The target is a bacterial acylphosphatase.

Target sequence: MDAQSTAEVRAHAFVHGRVQGVGFRNFVLQTARRLGLKGWARNRINGTVEVVAQGPKPAVEALLKALERGPALAYVTQVEVSWETPQPNEQTPFSLRATR

Starting nanobody, numbered sequentially along the chain: QVQLVESGGGSVQAGGSLRLSCVASGDTFSIKIMGWFRQAPGKEREGVAALTSNGRMMYYADSVKGRFTVSLDNAKNTVYLQMNSLKPEDTALYYCAANTRSTAISDFFENADYWGQGTQVTVSA

Backbone model:
């Protein structure tokens, strides 16, 4: 496709529910890498999973939809998302970060 | 064939709070996303917050994150915007909006299907 189809968007999400200790971060990692997304995920001390994803709009939207479902052992109650300006040096490949 | 009616606007001093309500009627079963836009005089209309009809996905503009909360009461077909820590920059006409054709939030913010008439929010210093 042409260069216009590679324009990037950036989503910053917090996933609430029974989402830690259930393989959620690895689920996000595998999904984001399959979709070719930049970014990272980490656990938060408040019990949420934080996700930053950057890339083509359809791929970011696919990841956001996947967050609503989560892995089989998770129970997602809410996903809060903000759109941010894309970062030219965003983490690639998609990686996990230390709990904060 | 969805109708949206906003309420709860008014005047408040900076630091104050307001709660906007939007009641949907008509073909409410078709609603997939509801949310809020605002337009200040001389500025372009901007998306403020939205959520999916199942209540599991919610979105906020960076300028209101942490201060505004969107919520939904499905029994009343009503979406709310709780606005805390209001600033003069929040002064605007606030519109309720809904999408019936797409579950993608970016589509909602680009081109919502249905709109209310708006409710004025004025925040004085």

All structures and binding outcomes described here were computed, and none was measured.

The first candidate carried Tyr59→Trp in the nanobody's CDR2, and the predicted consequence for binding was no real difference. Tyrosine had rested against the target's Val81 and Trp83, and the larger ring also reached Leu64 and Ser82. However, the binder's Asn54 and Arg56 lost interactions with target Glu68, which may have cancelled any benefit. The starting design remained the baseline.

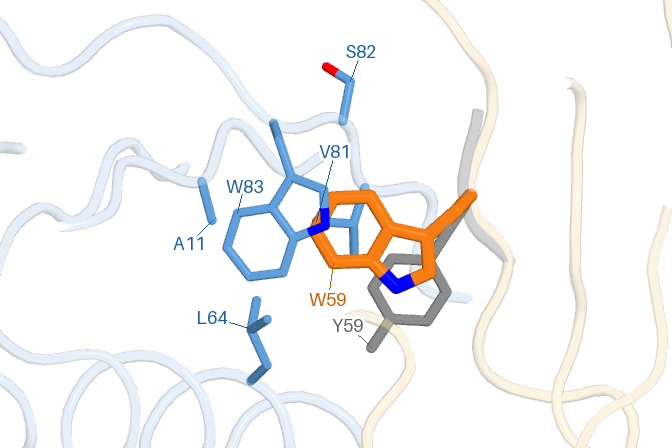
Tyr59→Trp near target Leu64, Val81, Ser82 and Trp83, with the old side chain gray, the new one orange and target residues blue. These views use one predicted model apiece and draw its polar contacts as dashes; the text counts only contacts that most of the models share.

Under Met57→His, also in CDR2, the interface was predicted to become far weaker. Methionine had lain against the target's Leu64, Glu68 and Val79, whereas the histidine candidate had no reliable pose. A rigid, polar ring probably suited this largely hydrophobic spot less than a flexible, nonpolar chain.

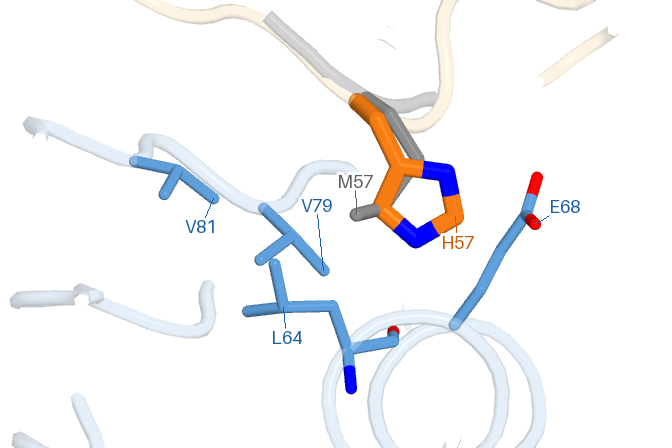
Met57→His, laid onto the earlier design's pose, with target Leu64, Glu68, Val79 and Val81.

Following Ser106→Glu in CDR3, modelled binding was greatly reduced. Serine had touched the target's Lys57 and hydrogen-bonded to Glu61 through both side chain and backbone. With glutamate, the complex could not be placed with confidence. Replacing a small hydrogen-bond donor with a longer acid beside another acid plausibly brought both crowding and repulsion.

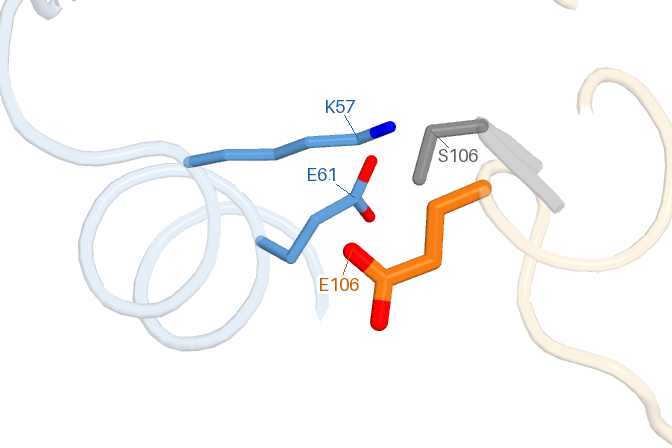
Ser106→Glu with target Lys57 and Glu61.

With Arg56→Ile in CDR2, predicted affinity rose above the baseline. Arginine had formed a salt bridge with the target's Glu68 and hydrogen bonds to the backbone of Glu68 and Val76. Isoleucine gave these up, but kept the backbone bond to Val79 and nestled against Glu68 and Gln78. Its β-branched shape favors an extended backbone, which may have steadied the pairing with the target's strand. This candidate became the baseline.

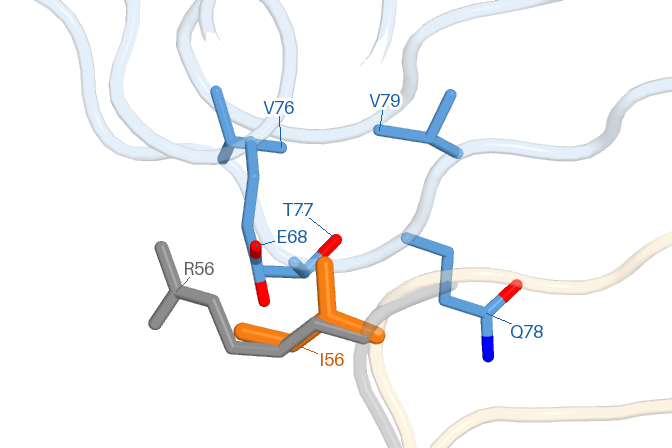
Arg56→Ile with target Glu68, Val76, Gln78 and Val79.

The Ile56→Phe candidate was expected to bind much more weakly than this baseline. Isoleucine's fit against target Glu68 and Gln78 gave way to an uncertain pose. Hydrophobicity alone was apparently not enough, and a broad ring may not have fitted where compact isoleucine or flexible arginine could.

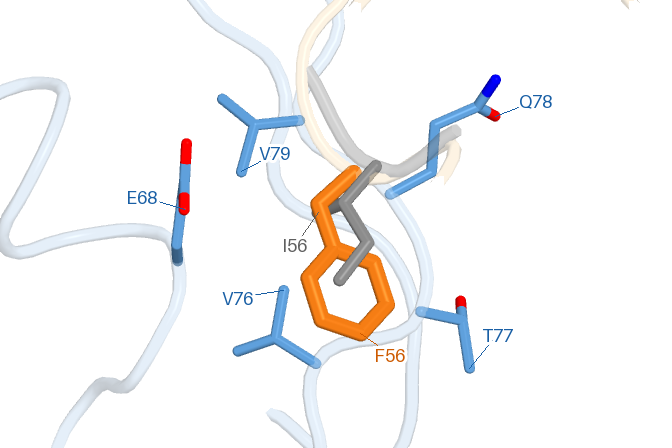
Ile56→Phe with target Glu68, Gln78 and Val79.

For Ser106→Arg, computed affinity fell sharply. Serine's hydrogen bond to target Glu61 was lost along with any dependable pose. Arginine might have paired with that acid, but it also brought bulk and a positive charge near the target's Lys57. Since long side chains of both charges had fared badly, limited room seemed the likelier cause.

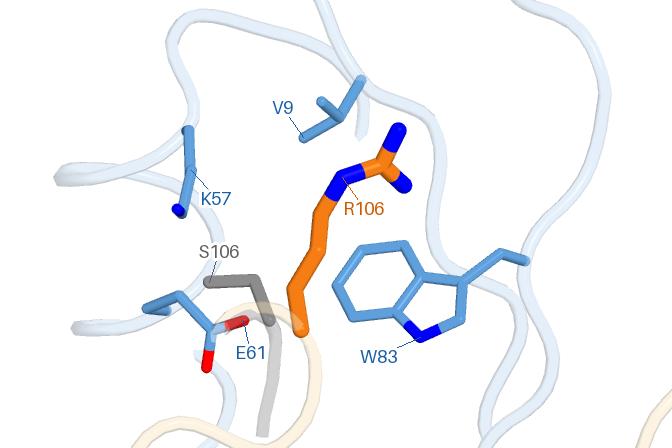
Ser106→Arg with target Lys57, Glu61 and Trp83.

Thr103→Asp, in CDR3, made no appreciable difference to predicted complex formation. Threonine had only grazed the target's Lys65, and aspartate formed a salt bridge with it. Meanwhile, binder Asn54 lost its hydrogen bond to target Glu68, and binder Tyr59 lost contact with Val81. Exposed salt bridges often gain little because water competes for both charges. The baseline kept threonine.

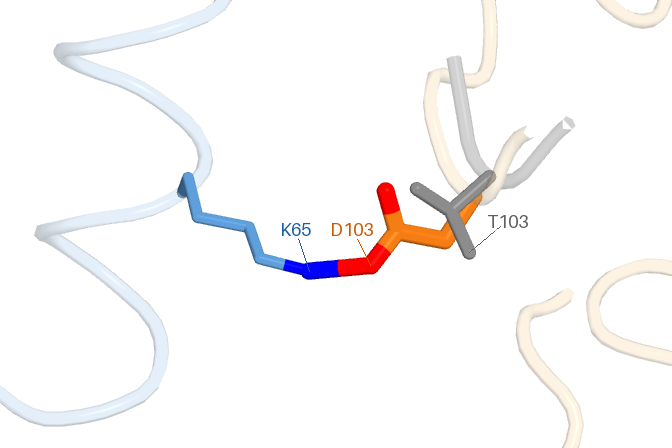
Thr103→Asp with target Lys65.

Under Ile56→Asn, the modelled interface became much weaker, and no convincing pose emerged. Asparagine is close to isoleucine in size, but offered little nonpolar surface for the target's Glu68 and Gln78 and is less inclined to form a strand. Both shape and chemistry therefore seemed to matter here.

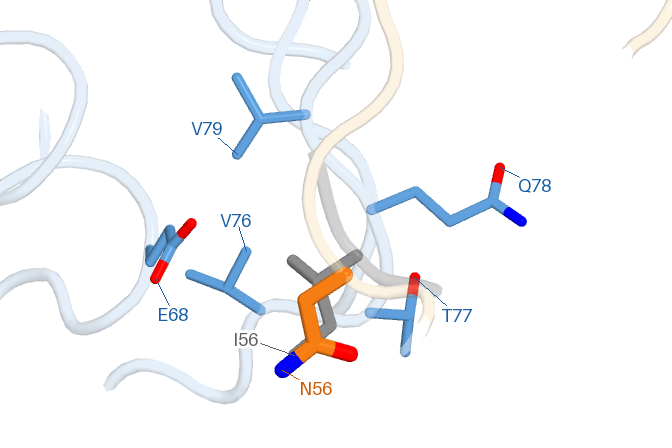
Ile56→Asn with target Glu68, Gln78 and Val79.

Following Glu110→Asn in CDR3, predicted binding was essentially unaltered. Glutamate's salt bridge with the target's Lys57 was reduced to a glancing contact, which suggested that this charge pair contributed little. The baseline kept glutamate.

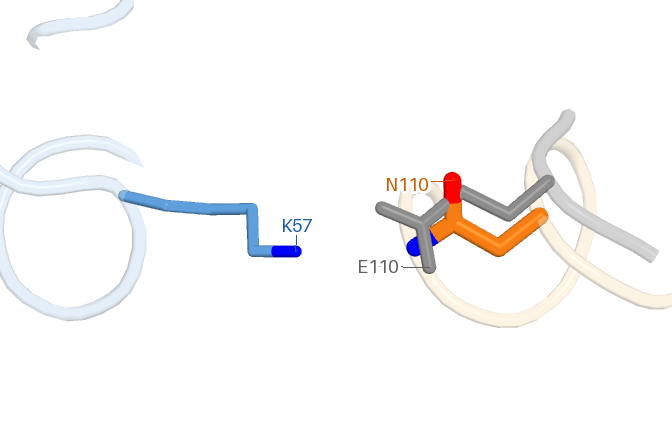
Glu110→Asn with target Lys57.

With Met58→Thr in CDR2, predicted affinity sank far below the baseline. Methionine had lain across the target's Gln78 and Glu80. Threonine kept the backbone hydrogen bonds to Val79 and Val81 and added a bond to Gln78, but no longer packed over those two side chains. Binder Asn54 also lost its bond to target Glu68. The new polar contact apparently could not make up for these losses.

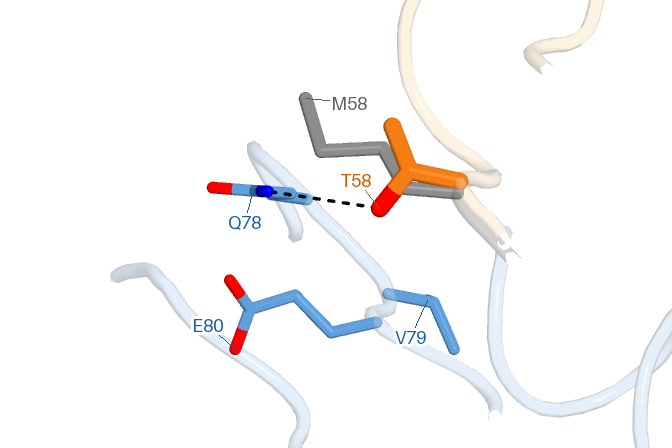
Met58→Thr with target Gln78, Val79 and Glu80.

The Phe109→Leu candidate, changed in CDR3, was expected to bind more tightly than the baseline. Phenylalanine had leaned on the target's Trp83, which leucine only brushed. Elsewhere, the binder's Met57 gained contact with target Val81, Ala104 with Glu61, and Ser106 with Trp83, although binder Tyr60 lost its backbone bond to Val81. The smaller side chain may have let the neighboring residues settle closer. This candidate became the baseline.

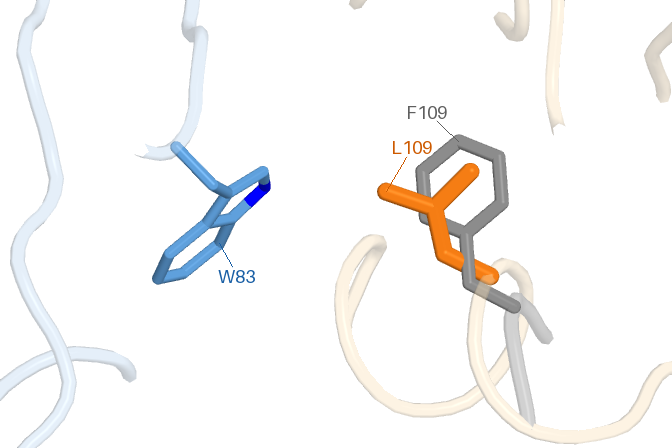
Phe109→Leu with target Trp83.

For Ser106→Thr, computed affinity fell relative to that baseline. Threonine preserved serine's hydrogen bond to target Glu61 and its contact with Trp83, while also pressing against Lys57 and Glu61. The contacts alone did not explain the loss, though even one extra methyl group may have crowded the site.

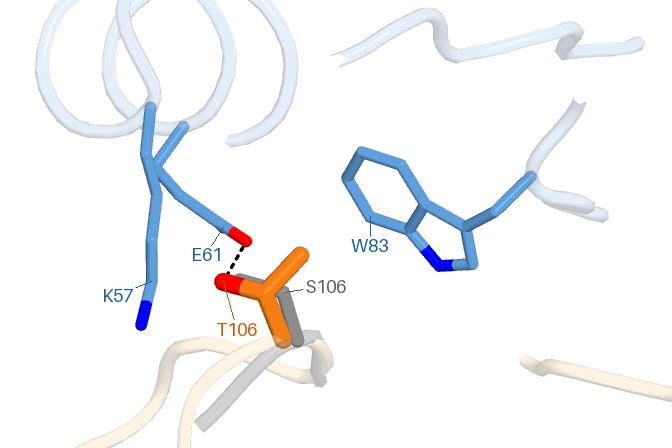
Ser106→Thr with target Lys57, Glu61 and Trp83.

The predicted consequence of Thr52→Asn, in CDR2, was a large loss of binding. Threonine had made only marginal contact with the target's Glu68, yet the asparagine candidate had no trustworthy pose. So faint a contact could hardly account for this, and threonine may instead have supported the loop's shape.

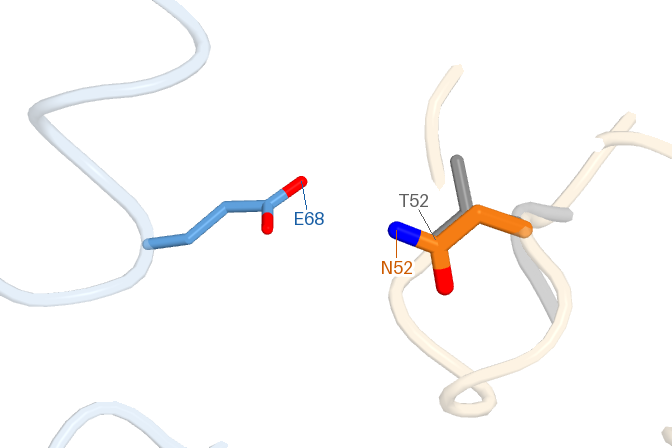
Thr52→Asn, laid onto the earlier design's pose, with target Glu68.

Under Met58→Val, the interface was predicted to become stronger. Valine kept methionine's contacts with target Gln78 and Glu80, as well as the backbone bonds to Val79 and Val81. It has nearly the shape of threonine, with a methyl in place of the hydroxyl, so their opposite outcomes pointed to a need for nonpolar surface. Its edge over methionine may have come from lower flexibility and a stronger preference for strands. This candidate became the baseline.

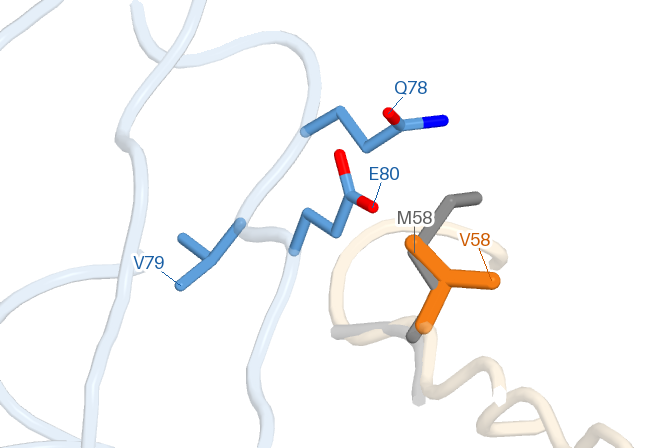
Met58→Val with target Gln78, Val79 and Glu80.

Following Ser106→Thr on this new baseline, modelled binding was again reduced. Threonine retained the bond to target Glu61 and the contact with Trp83, and added contact with Lys57, while binder Tyr60 reached target Glu80. Once more, extra contacts came without a benefit, consistent with a site that had room for little beyond serine.

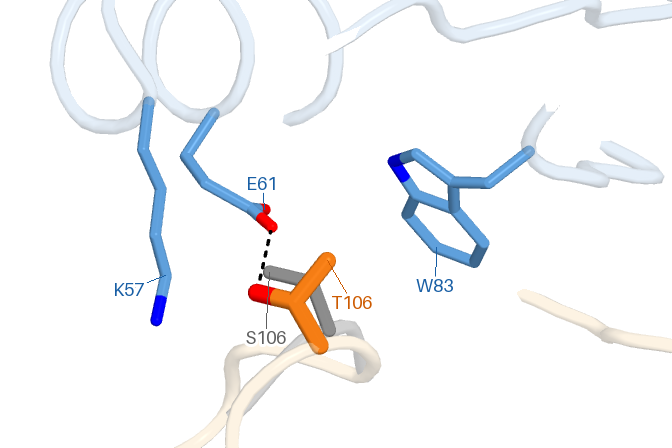
Ser106→Thr with target Lys57, Glu61 and Trp83.

With the reversal Leu109→Phe, predicted affinity dropped below the baseline. Leucine had by now settled against the target's Trp83, whereas phenylalanine made no consistent contact with the target. Binder Ser106 gained a backbone bond to target Glu61, but binder Asn54 lost its bond to Glu68. The preference for leucine thus held with either methionine or valine at position 58.

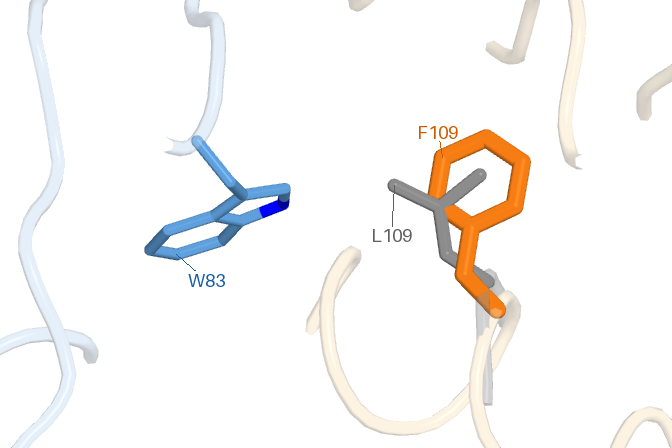
Leu109→Phe with target Trp83.

The Ile105→Leu candidate, changed in CDR3, was expected to bind about as tightly as the baseline. Both side chains rested on the target's Trp83, although binder Tyr59 lost contact with Val81. The position seemed to accept either aliphatic shape, and the baseline kept isoleucine.

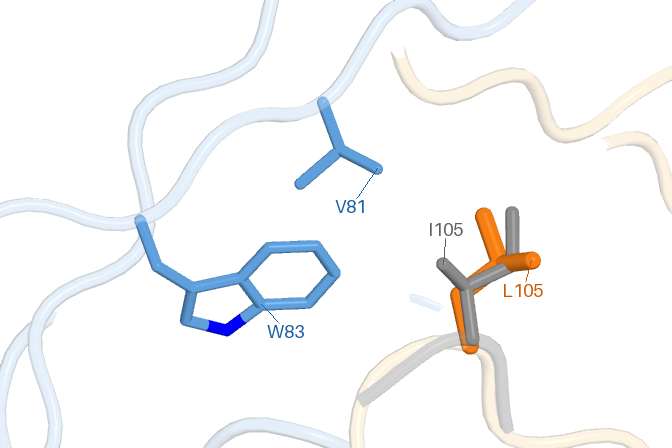
Ile105→Leu with target Val81 and Trp83.

The best design overall carried Arg56→Ile/Met58→Val/Phe109→Leu. It was predicted to bind far better than the starting nanobody, with a confidently modelled interface.

Final sequence: QVQLVESGGGSVQAGGSLRLSCVASGDTFSIKIMGWFRQAPGKEREGVAALTSNGIMVYYADSVKGRFTVSLDNAKNTVYLQMNSLKPEDTALYYCAANTRSTAISDFLENADYWGQGTQVTVSA

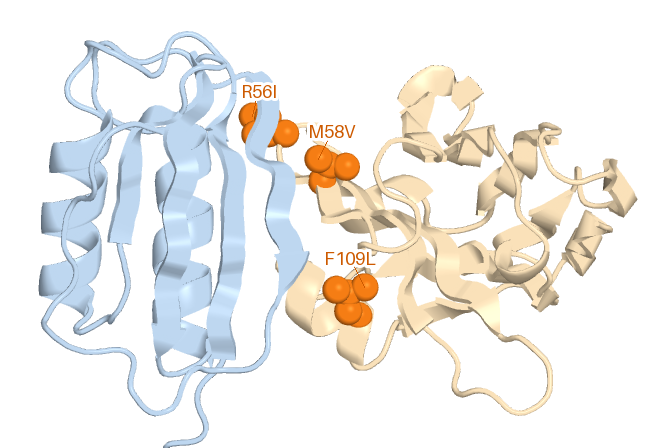
The whole final complex, with the target pale blue, the binder pale orange and the side chains that differ from the start as orange spheres.

The predictions favored a binder whose CDR2 paired backbone to backbone with the target's strand at Val79 and Val81. Along this stretch, they preferred compact, nonpolar, β-branched side chains: isoleucine at binder position 56, against target Glu68 and Gln78, and valine at 58, over Gln78 and Glu80. Between them, Met57 covered the target's Leu64, Glu68, Val79 and Val81. Position 59 accepted either tyrosine or tryptophan beside target Val81 and Trp83.

In CDR3, the predictions favored aliphatic side chains around the target's Trp83, with isoleucine or leucine at 105 and leucine at 109, and a small serine at 106 to hydrogen-bond with target Glu61. Adding a salt bridge at binder position 103 or removing one at 110 made little difference. The changes to avoid were asparagine at 52, phenylalanine or asparagine at 56, histidine at 57, threonine at 58, phenylalanine at 109, and every larger residue tried at 106. Overall, the predictions rewarded snug nonpolar packing around the paired backbones more than added charge or bulk.